# Minibinder design against a bacterial GIY-YIG domain-containing protein

Target, a bacterial GIY-YIG domain-containing protein: MISVKNIYLLPKVSGVYKVIDGQGTIIYVGQSKNIYRRWNNGHHILPKIIRECGDNTLIDWVEVPEWLLNRVENMTVSFYQPKFNRKTPPVV

Starting binder: NKKKRKLSKEIRKEVEKIIDKKLEKLYKKSPKKFFSDKELIKAMNDILIEVKKLEKKYKLSKKEKEQVEDLLAMFYAKFAWGKLKKLRKEEKKQ

A model of the two together, with the target as the first chain:
């Protein structure tokens, strides 16, 4: 578990991550084949997290094999119902 | 409907047996009951091999294969997040 200020400490692994606010609420869930790369290349949720939740926001993760990524992410989203996951991505 | 549910329940039990056998072997090799993420991932890959044999044996449809993979993902999510939750709880106690 790390602060969003320390995303350079995230591992270069395939996995599912959850973003946790200062009250311990799971506010965002995502997945990547490389968590380090995902967060250190301008993750789209970072500005919203910092604006709405501040520096007390944490990231935790579990390593997940690539063939399970989508399903484990979907189940984690379904279980926590995180408020920042409610939207379909914009059309290009 | 009830025939489809009975078949899915039977397949679910077969998948659960595969998972349980693999975990039993893993616990025998690591009696301290603490697995690395890499060991768990290797075990899940081995389980997938056995599950693929089961899918061929019962000639599962695309939908049935998806249901089996959902079961594997549910098991993995519960185990992985549950292990992490225990770790964080112990860190708070110091």
């Amino acid at each position: 578990m790390i602060s969003v200020k320390n995303i350079y400490l995230l591992p270069k692994v395939s996995g599912v991550y959850k973003v946790i606010d200062g009250q311990g609420t799971i506010i965002y869930v995502g997945q990547s084949k490389n968590i380090y790369r995902r967060w250190n290349n301008g993750h789209h949720i970072l500005p919203k997290i910092i604006r709405e939740c501040g520096d007390n926001t944490l990231i935790d993760w579990v390593e997940v094999p690539e063939w399970l990524l989508n399903r484990v992410e979907n189940m984690t989203v379904s279980f926590y119902q995180p408020k920042f996951n409610r939207k379909t991505p914009p059309v290009v | 409907n009830k025939k489809k549910r009975k078949l899915s329940k039977e397949i679910r039990k077969e998948v659960e047996k595969i998972i349980d056998k693999k975990l039993e072997k893993l616990y025998k090799k690591s009696p301290k009951k603490f697995f690395s993420d890499k060991e768990l991932i290797k075990a899940m890959n081995d389980i997938l091999i056995e599950v693929k044999k089961l899918e061929k044996k019962y000639k599962l449809s695309k939908k049935e294969k998806e249901q089996v993979e959902d079961l594997l993902a549910m098991f993995y999510a519960k185990f992985a997040w549950g292990k992490l939750k225990k770790l964080r709880k112990e860190e708070k106690k110091q």

All structures and binding effects here were predicted by computation, and none was measured.

## The target's helix and neighbouring strands

Round 1 made A73I and Y76V in the binder's third helix. Of the two designs, the starting one was predicted to be the far better binder. A73 had rested against target R71 and M75, while Y76 had hydrogen-bonded to the target's E63 backbone and covered V64, P65 and L68. The variant could not be placed reliably on the target. Valine lacks tyrosine's reach and hydroxyl, and isoleucine may have crowded a tight spot.

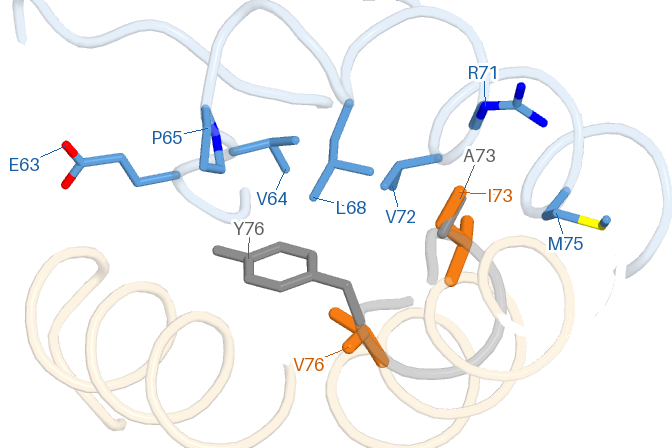
A73I and Y76V near target E63, V64, P65, L68, R71, V72 and M75, with old side chains gray, new ones orange and target residues blue. Only one of the repeated predictions is pictured each time, with dashes for its possible hydrogen bonds; the description keeps to bonds found in a majority of the models.

Round 2 combined K38Y, M74V and R88Y, which were expected to leave the binder far less able to bind. In the second helix, K38Y gave up a salt bridge to target E63, and binder D37 and I41 stopped packing there. V74 still touched target M75, and Y88 replaced a salt bridge to target D60 with hydrogen bonds to D60 and the M1 backbone. New contacts from binder K33 and F35 apparently could not offset the losses.

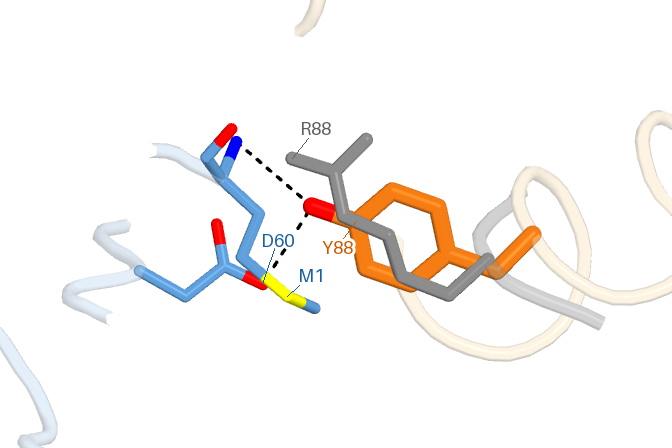
R88Y beside target M1 and D60.

Round 3 tried I41V, A77D and R88K, and predicted binding was weaker than in the starting design. V41 kept target E63 and P65 and added V64. D77, however, put a charge against the target's nonpolar M75. K88 did not reproduce arginine's hold on target M1 and D60, and binder L84 lost D60 and V62. Those last changes looked the likelier costs.

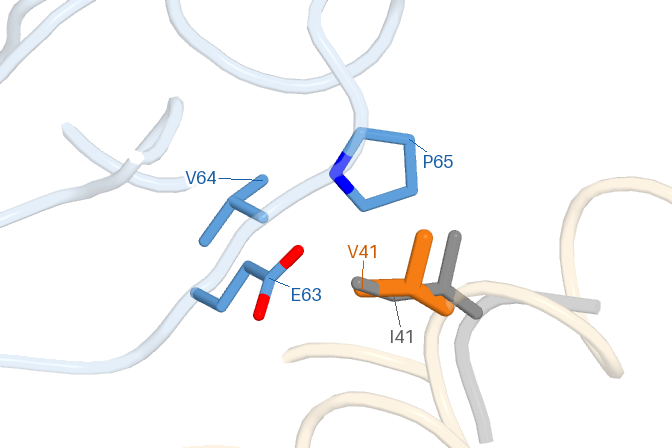
I41V beside target E63, V64 and P65.

Round 4 paired W81D with R88Y. The starting design was again predicted to be much the better binder. W81 had spanned target V16, K18, W61 and V62 on the strands and hydrogen-bonded to T76 on the helix. A small, charged aspartate cannot cover such a surface, which probably explained why no dependable binding arrangement emerged.

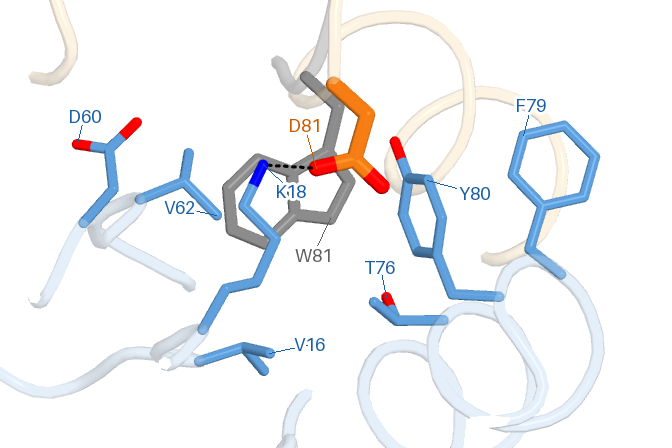
W81D among target V16, K18, D60, V62, T76, F79 and Y80.

Round 5 made I41V and E66D, which were predicted to leave the binder far better able to bind. V41 again added target V64. In the third helix, E66 had only grazed target R71, whereas the shorter D66 formed a salt bridge with it. Binder D37 gained a hydrogen bond to the target's E63 backbone, Y76 reached target V72, and W81 reached target Y17. This suggested a closer overall fit, though neither edit could be credited alone. Both were carried forward in the best design so far.

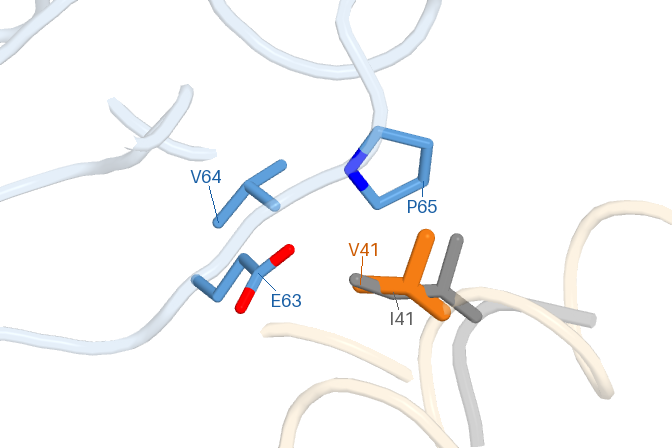
I41V against target E63, V64 and P65.

Round 6 introduced L48Y, W81N and L84A, and modelled binding was far weaker than in the best design so far. Y48 lay on target W67 as leucine had, but N81 and A84 lost their hold on the target's strands, and binder R88 lost M1 and D60. As in round 4, this surface seemed to need large, mostly nonpolar side chains.

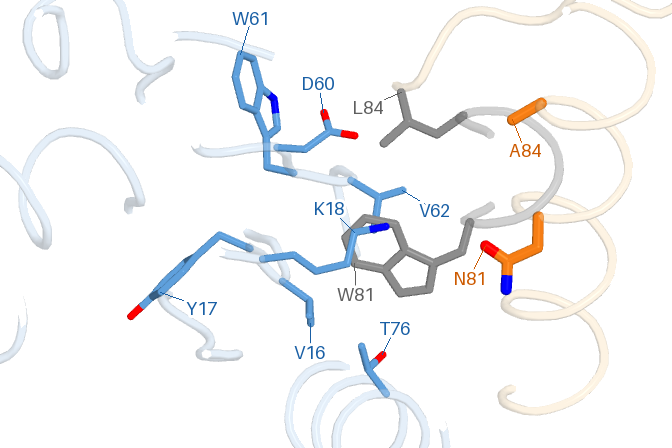
W81N and L84A near target V16, Y17, K18, D60, W61, V62 and T76.

## Around target E63, W67 and R71

Round 7 tested M44A, L87A and R88H. The best design so far was predicted to bind better than this variant. M44 had packed against target W67, which alanine scarcely reached. Position 87 had no lasting contact either way. H88 let go of target M1 and D60, and binder L84 lost its packing too, so weakening at either site could have contributed.

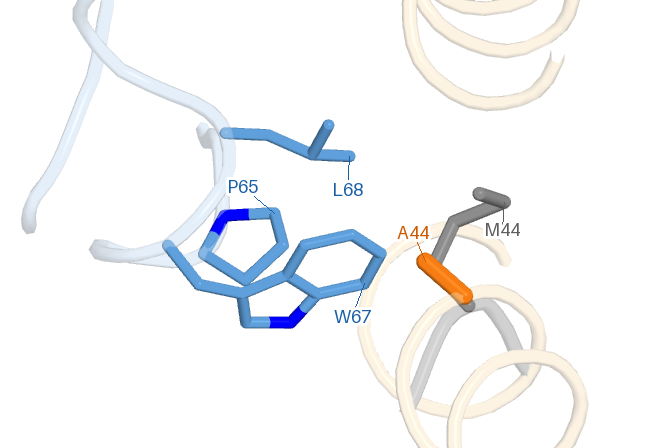
M44A near target P65, W67 and L68.

Round 8 made D66E, E69M and A77S, which were expected to leave binding about as good as before. Here E66 kept the salt bridge to target R71. M69 gave up its own but lay against both R71 and W67, perhaps a fair exchange. S77, like alanine, only brushed the target's helix. The edits were not kept.

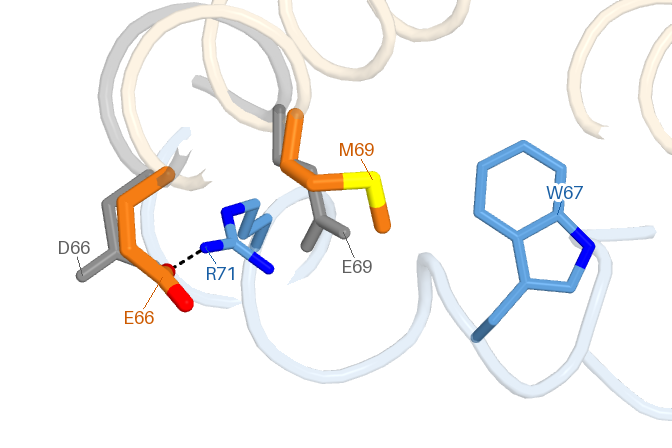
E69M and D66E beside target W67 and R71.

Round 9 paired D37S with A80S, and computed binding was about as strong as in the best design so far. S37 hydrogen-bonded to target E63, where aspartate had bonded to the backbone, and S80 sat on target V62 as alanine had. These small polar replacements seemed to do much the same jobs, and neither was retained.

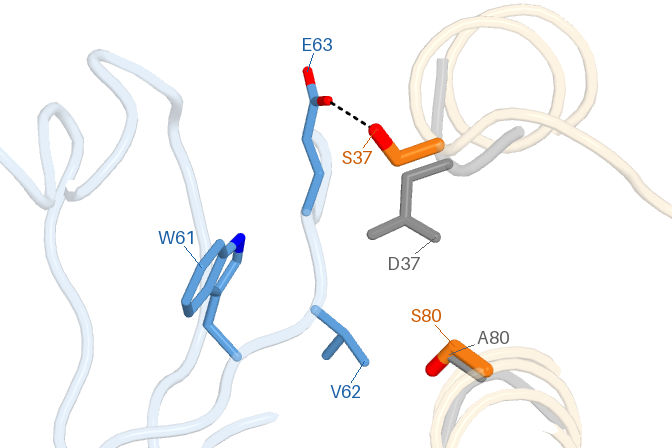
D37S and A80S near target W61, V62 and E63.

Round 10 tried N45K and E69L. Of the two designs, the best so far was predicted to be the far better binder. N45 had hydrogen-bonded to target W67, but lysine, which cannot accept a bond from the indole NH, made no lasting contact. L69 traded its salt bridge for packing on target W67 and R71, much as M69 had in round 8, making N45K the stronger suspect.

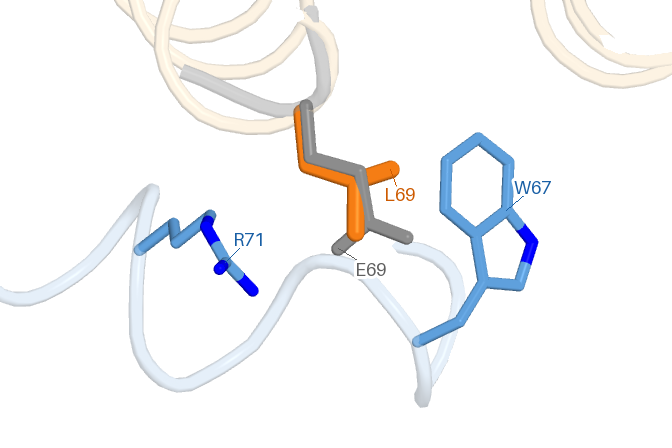
E69L beside target W67 and R71.

Round 11 combined D70G and R88I, which were predicted to leave the binder far less able to bind. G70 lost the salt bridge to target R71, and I88 lost contact with target M1 and D60. Charge pairing thus disappeared at both ends of the third helix's binding face, and glycine may also have loosened that helix.

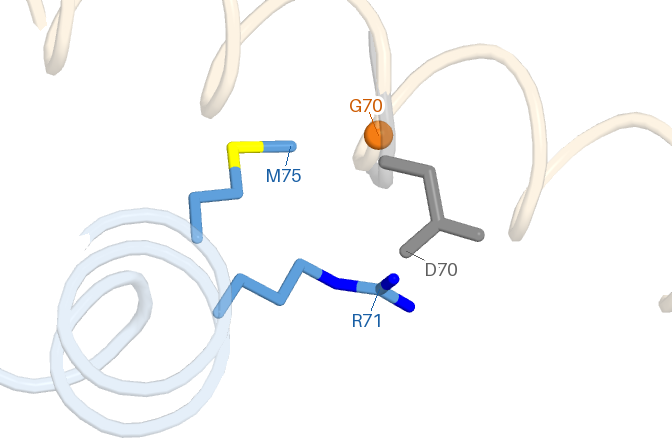
D70G near target R71 and M75.

Round 12 made D66E and L72I, and predicted binding was weaker than in the best design so far. I72 kept target W67 and added L68, but this time E66 hardly met R71. Several other contacts gained in round 5 also vanished. Since round 8 had tolerated D66E, the branched isoleucine may have disturbed the fit, though it was not tested alone.

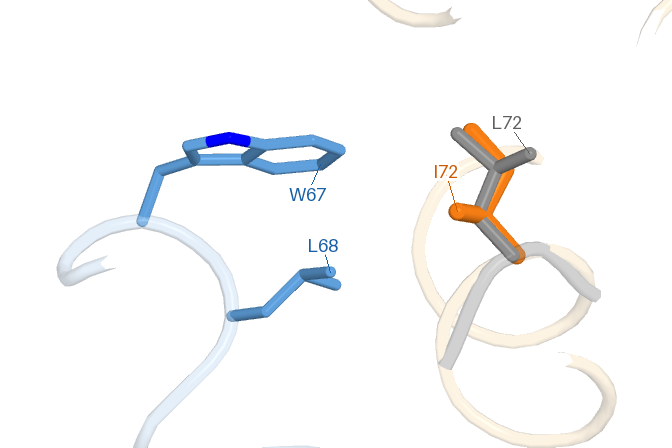
L72I beside target W67 and L68.

## The M75 face and adjoining contacts

Round 13 introduced A73G, K85D and R88H. Neither this variant nor the best design so far was predicted to be the clearly better binder. G73 gave up alanine's packing on target R71 and M75. D85 gained a salt bridge to target K18 but sat near the like-charged D60, while H88 held D60 by a hydrogen bond in place of a salt bridge. Gains and losses may have cancelled, and the edits were dropped.

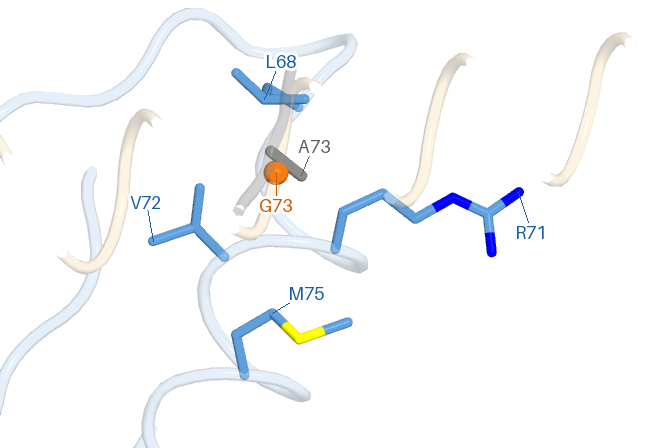
A73G near target L68, R71, V72 and M75.

Round 14 paired D70G with A77V, which were expected to leave the binder far less able to bind. V77 packed on target V72 and M75, which alanine had only skimmed. However, G70 again lost the salt bridge to target R71, and binder W81 lost V16 and Y17. Sharing D70G with round 11 pointed to the aspartate's importance, without isolating it.

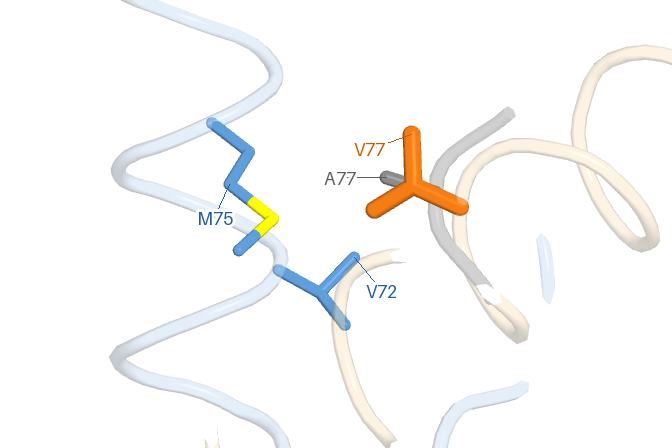
A77V beside target V72 and M75.

Round 15 tested V41E, Y76W and R88H, and modelled binding was far weaker than in the best design so far. E41 lost valine's contacts with target E63, V64 and P65, plausibly repelled by E63. W76 kept the backbone hydrogen bond but no longer packed on target E63 or V72, and binder D37 and N45 lost their hydrogen bonds. H88 still held target M1 and D60, so the other two edits were the likelier causes.

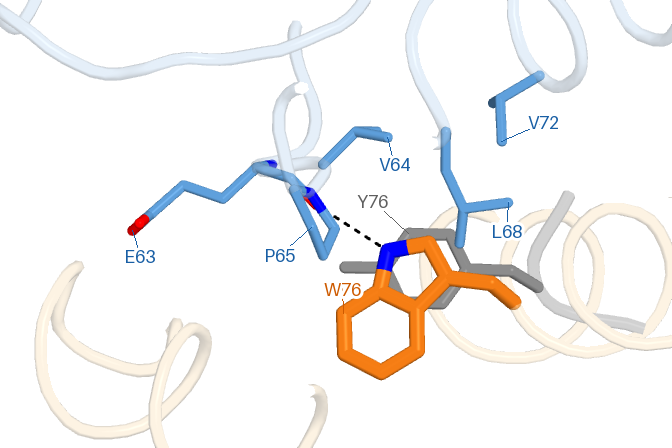
Y76W near target E63, V64, P65, L68 and V72.

Round 16 made A73G, A77F and K89E. Compared with the best design so far, the variant was predicted to be the better binder. F77 spread across target M75, T76 and F79, a largely nonpolar patch that alanine had left mostly uncovered. G73 touched the target only lightly, and position 89 had no lasting contact before or after. The new aromatic packing was the most plausible source of the gain, although A77F was never tried alone. All three edits were carried forward.

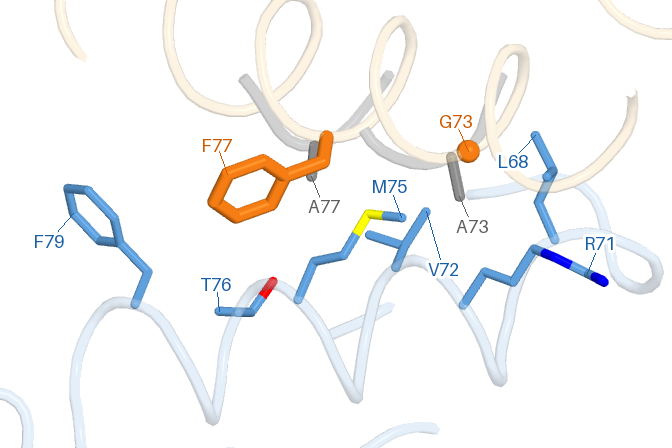
A77F and A73G near target L68, R71, V72, M75, T76 and F79.

Round 17 combined D37S and L84S, which were predicted to leave the binder less able to bind than the round 16 design. S37 hydrogen-bonded to target E63, as in round 9, where it had been tolerated. S84 lost leucine's packing on target V62 and barely reached D60, suggesting that the missing nonpolar bulk was the cost.

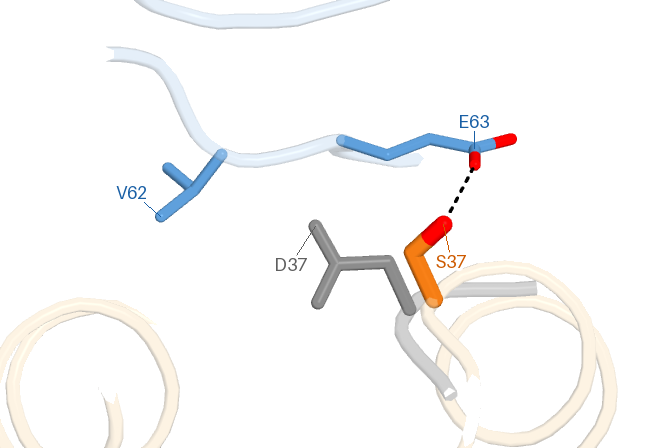
D37S beside target V62 and E63.

Round 18 tried M74A and R88H, and computed binding was about as strong as in the best design so far. A74 still touched target M75, so methionine's length seemed dispensable. H88 packed on target M1 and D60 and hydrogen-bonded to D60, apparently standing in for arginine. Neither edit was kept.

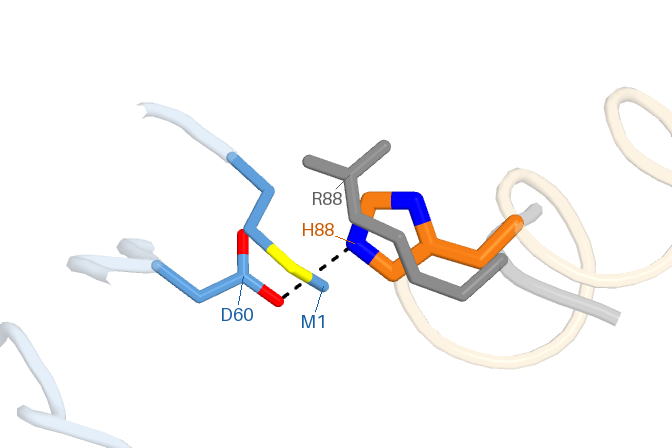
R88H beside target M1 and D60.

## The resulting interface

The best design overall came from round 16 and carried I41V, E66D, A73G, A77F and K89E. It was predicted to bind far better than the starting design, with a confidently modelled interface.

Final binder: NKKKRKLSKEIRKEVEKIIDKKLEKLYKKSPKKFFSDKELVKAMNDILIEVKKLEKKYKLSKKEKDQVEDLLGMFYFKFAWGKLKKLREEEKKQ

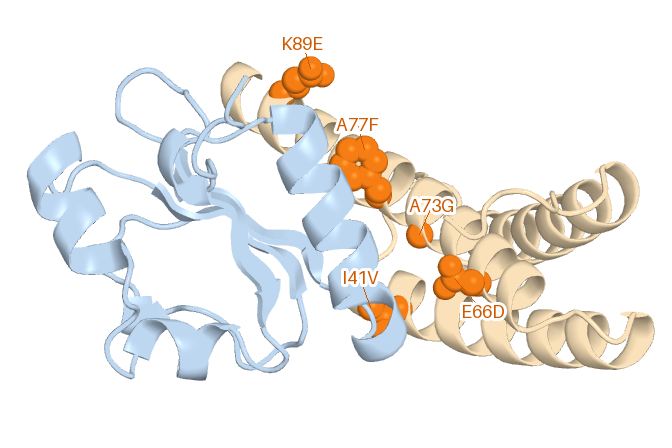
The whole final complex, with the target pale blue, the binder pale orange and side chains that differ from the start shown as orange spheres.

## What the predictions favored

The predictions favored a core of aromatic binder residues: Y76 over the target's V64–P65 loop and bonded to the E63 backbone, F77 on target M75, T76 and F79, and W81 between the target's strands and helix. Nonpolar support came from binder V41 at the loop, L84 on target V62, and M44, L48 and L72 around target W67.

Around that core, they favored acidic binder residues facing target R71, particularly D70 and D66, along with K38 for target E63 and a hydrogen-bond acceptor, N45, for target W67. Arginine at binder position 88 suited target D60, and histidine sometimes served as well. Serine at binder positions 37 and 80, methionine at 69 and alanine at 74 were tolerated in the combinations tried.

The changes to avoid, all inferred from combined edits, were shrinking binder M44, W81 or L84, replacing Y76, removing the polar groups of K38, N45 or D70, placing an acid at 41 or 77, and adding bulk at 73, where only alanine and glycine appeared in designs predicted to bind well.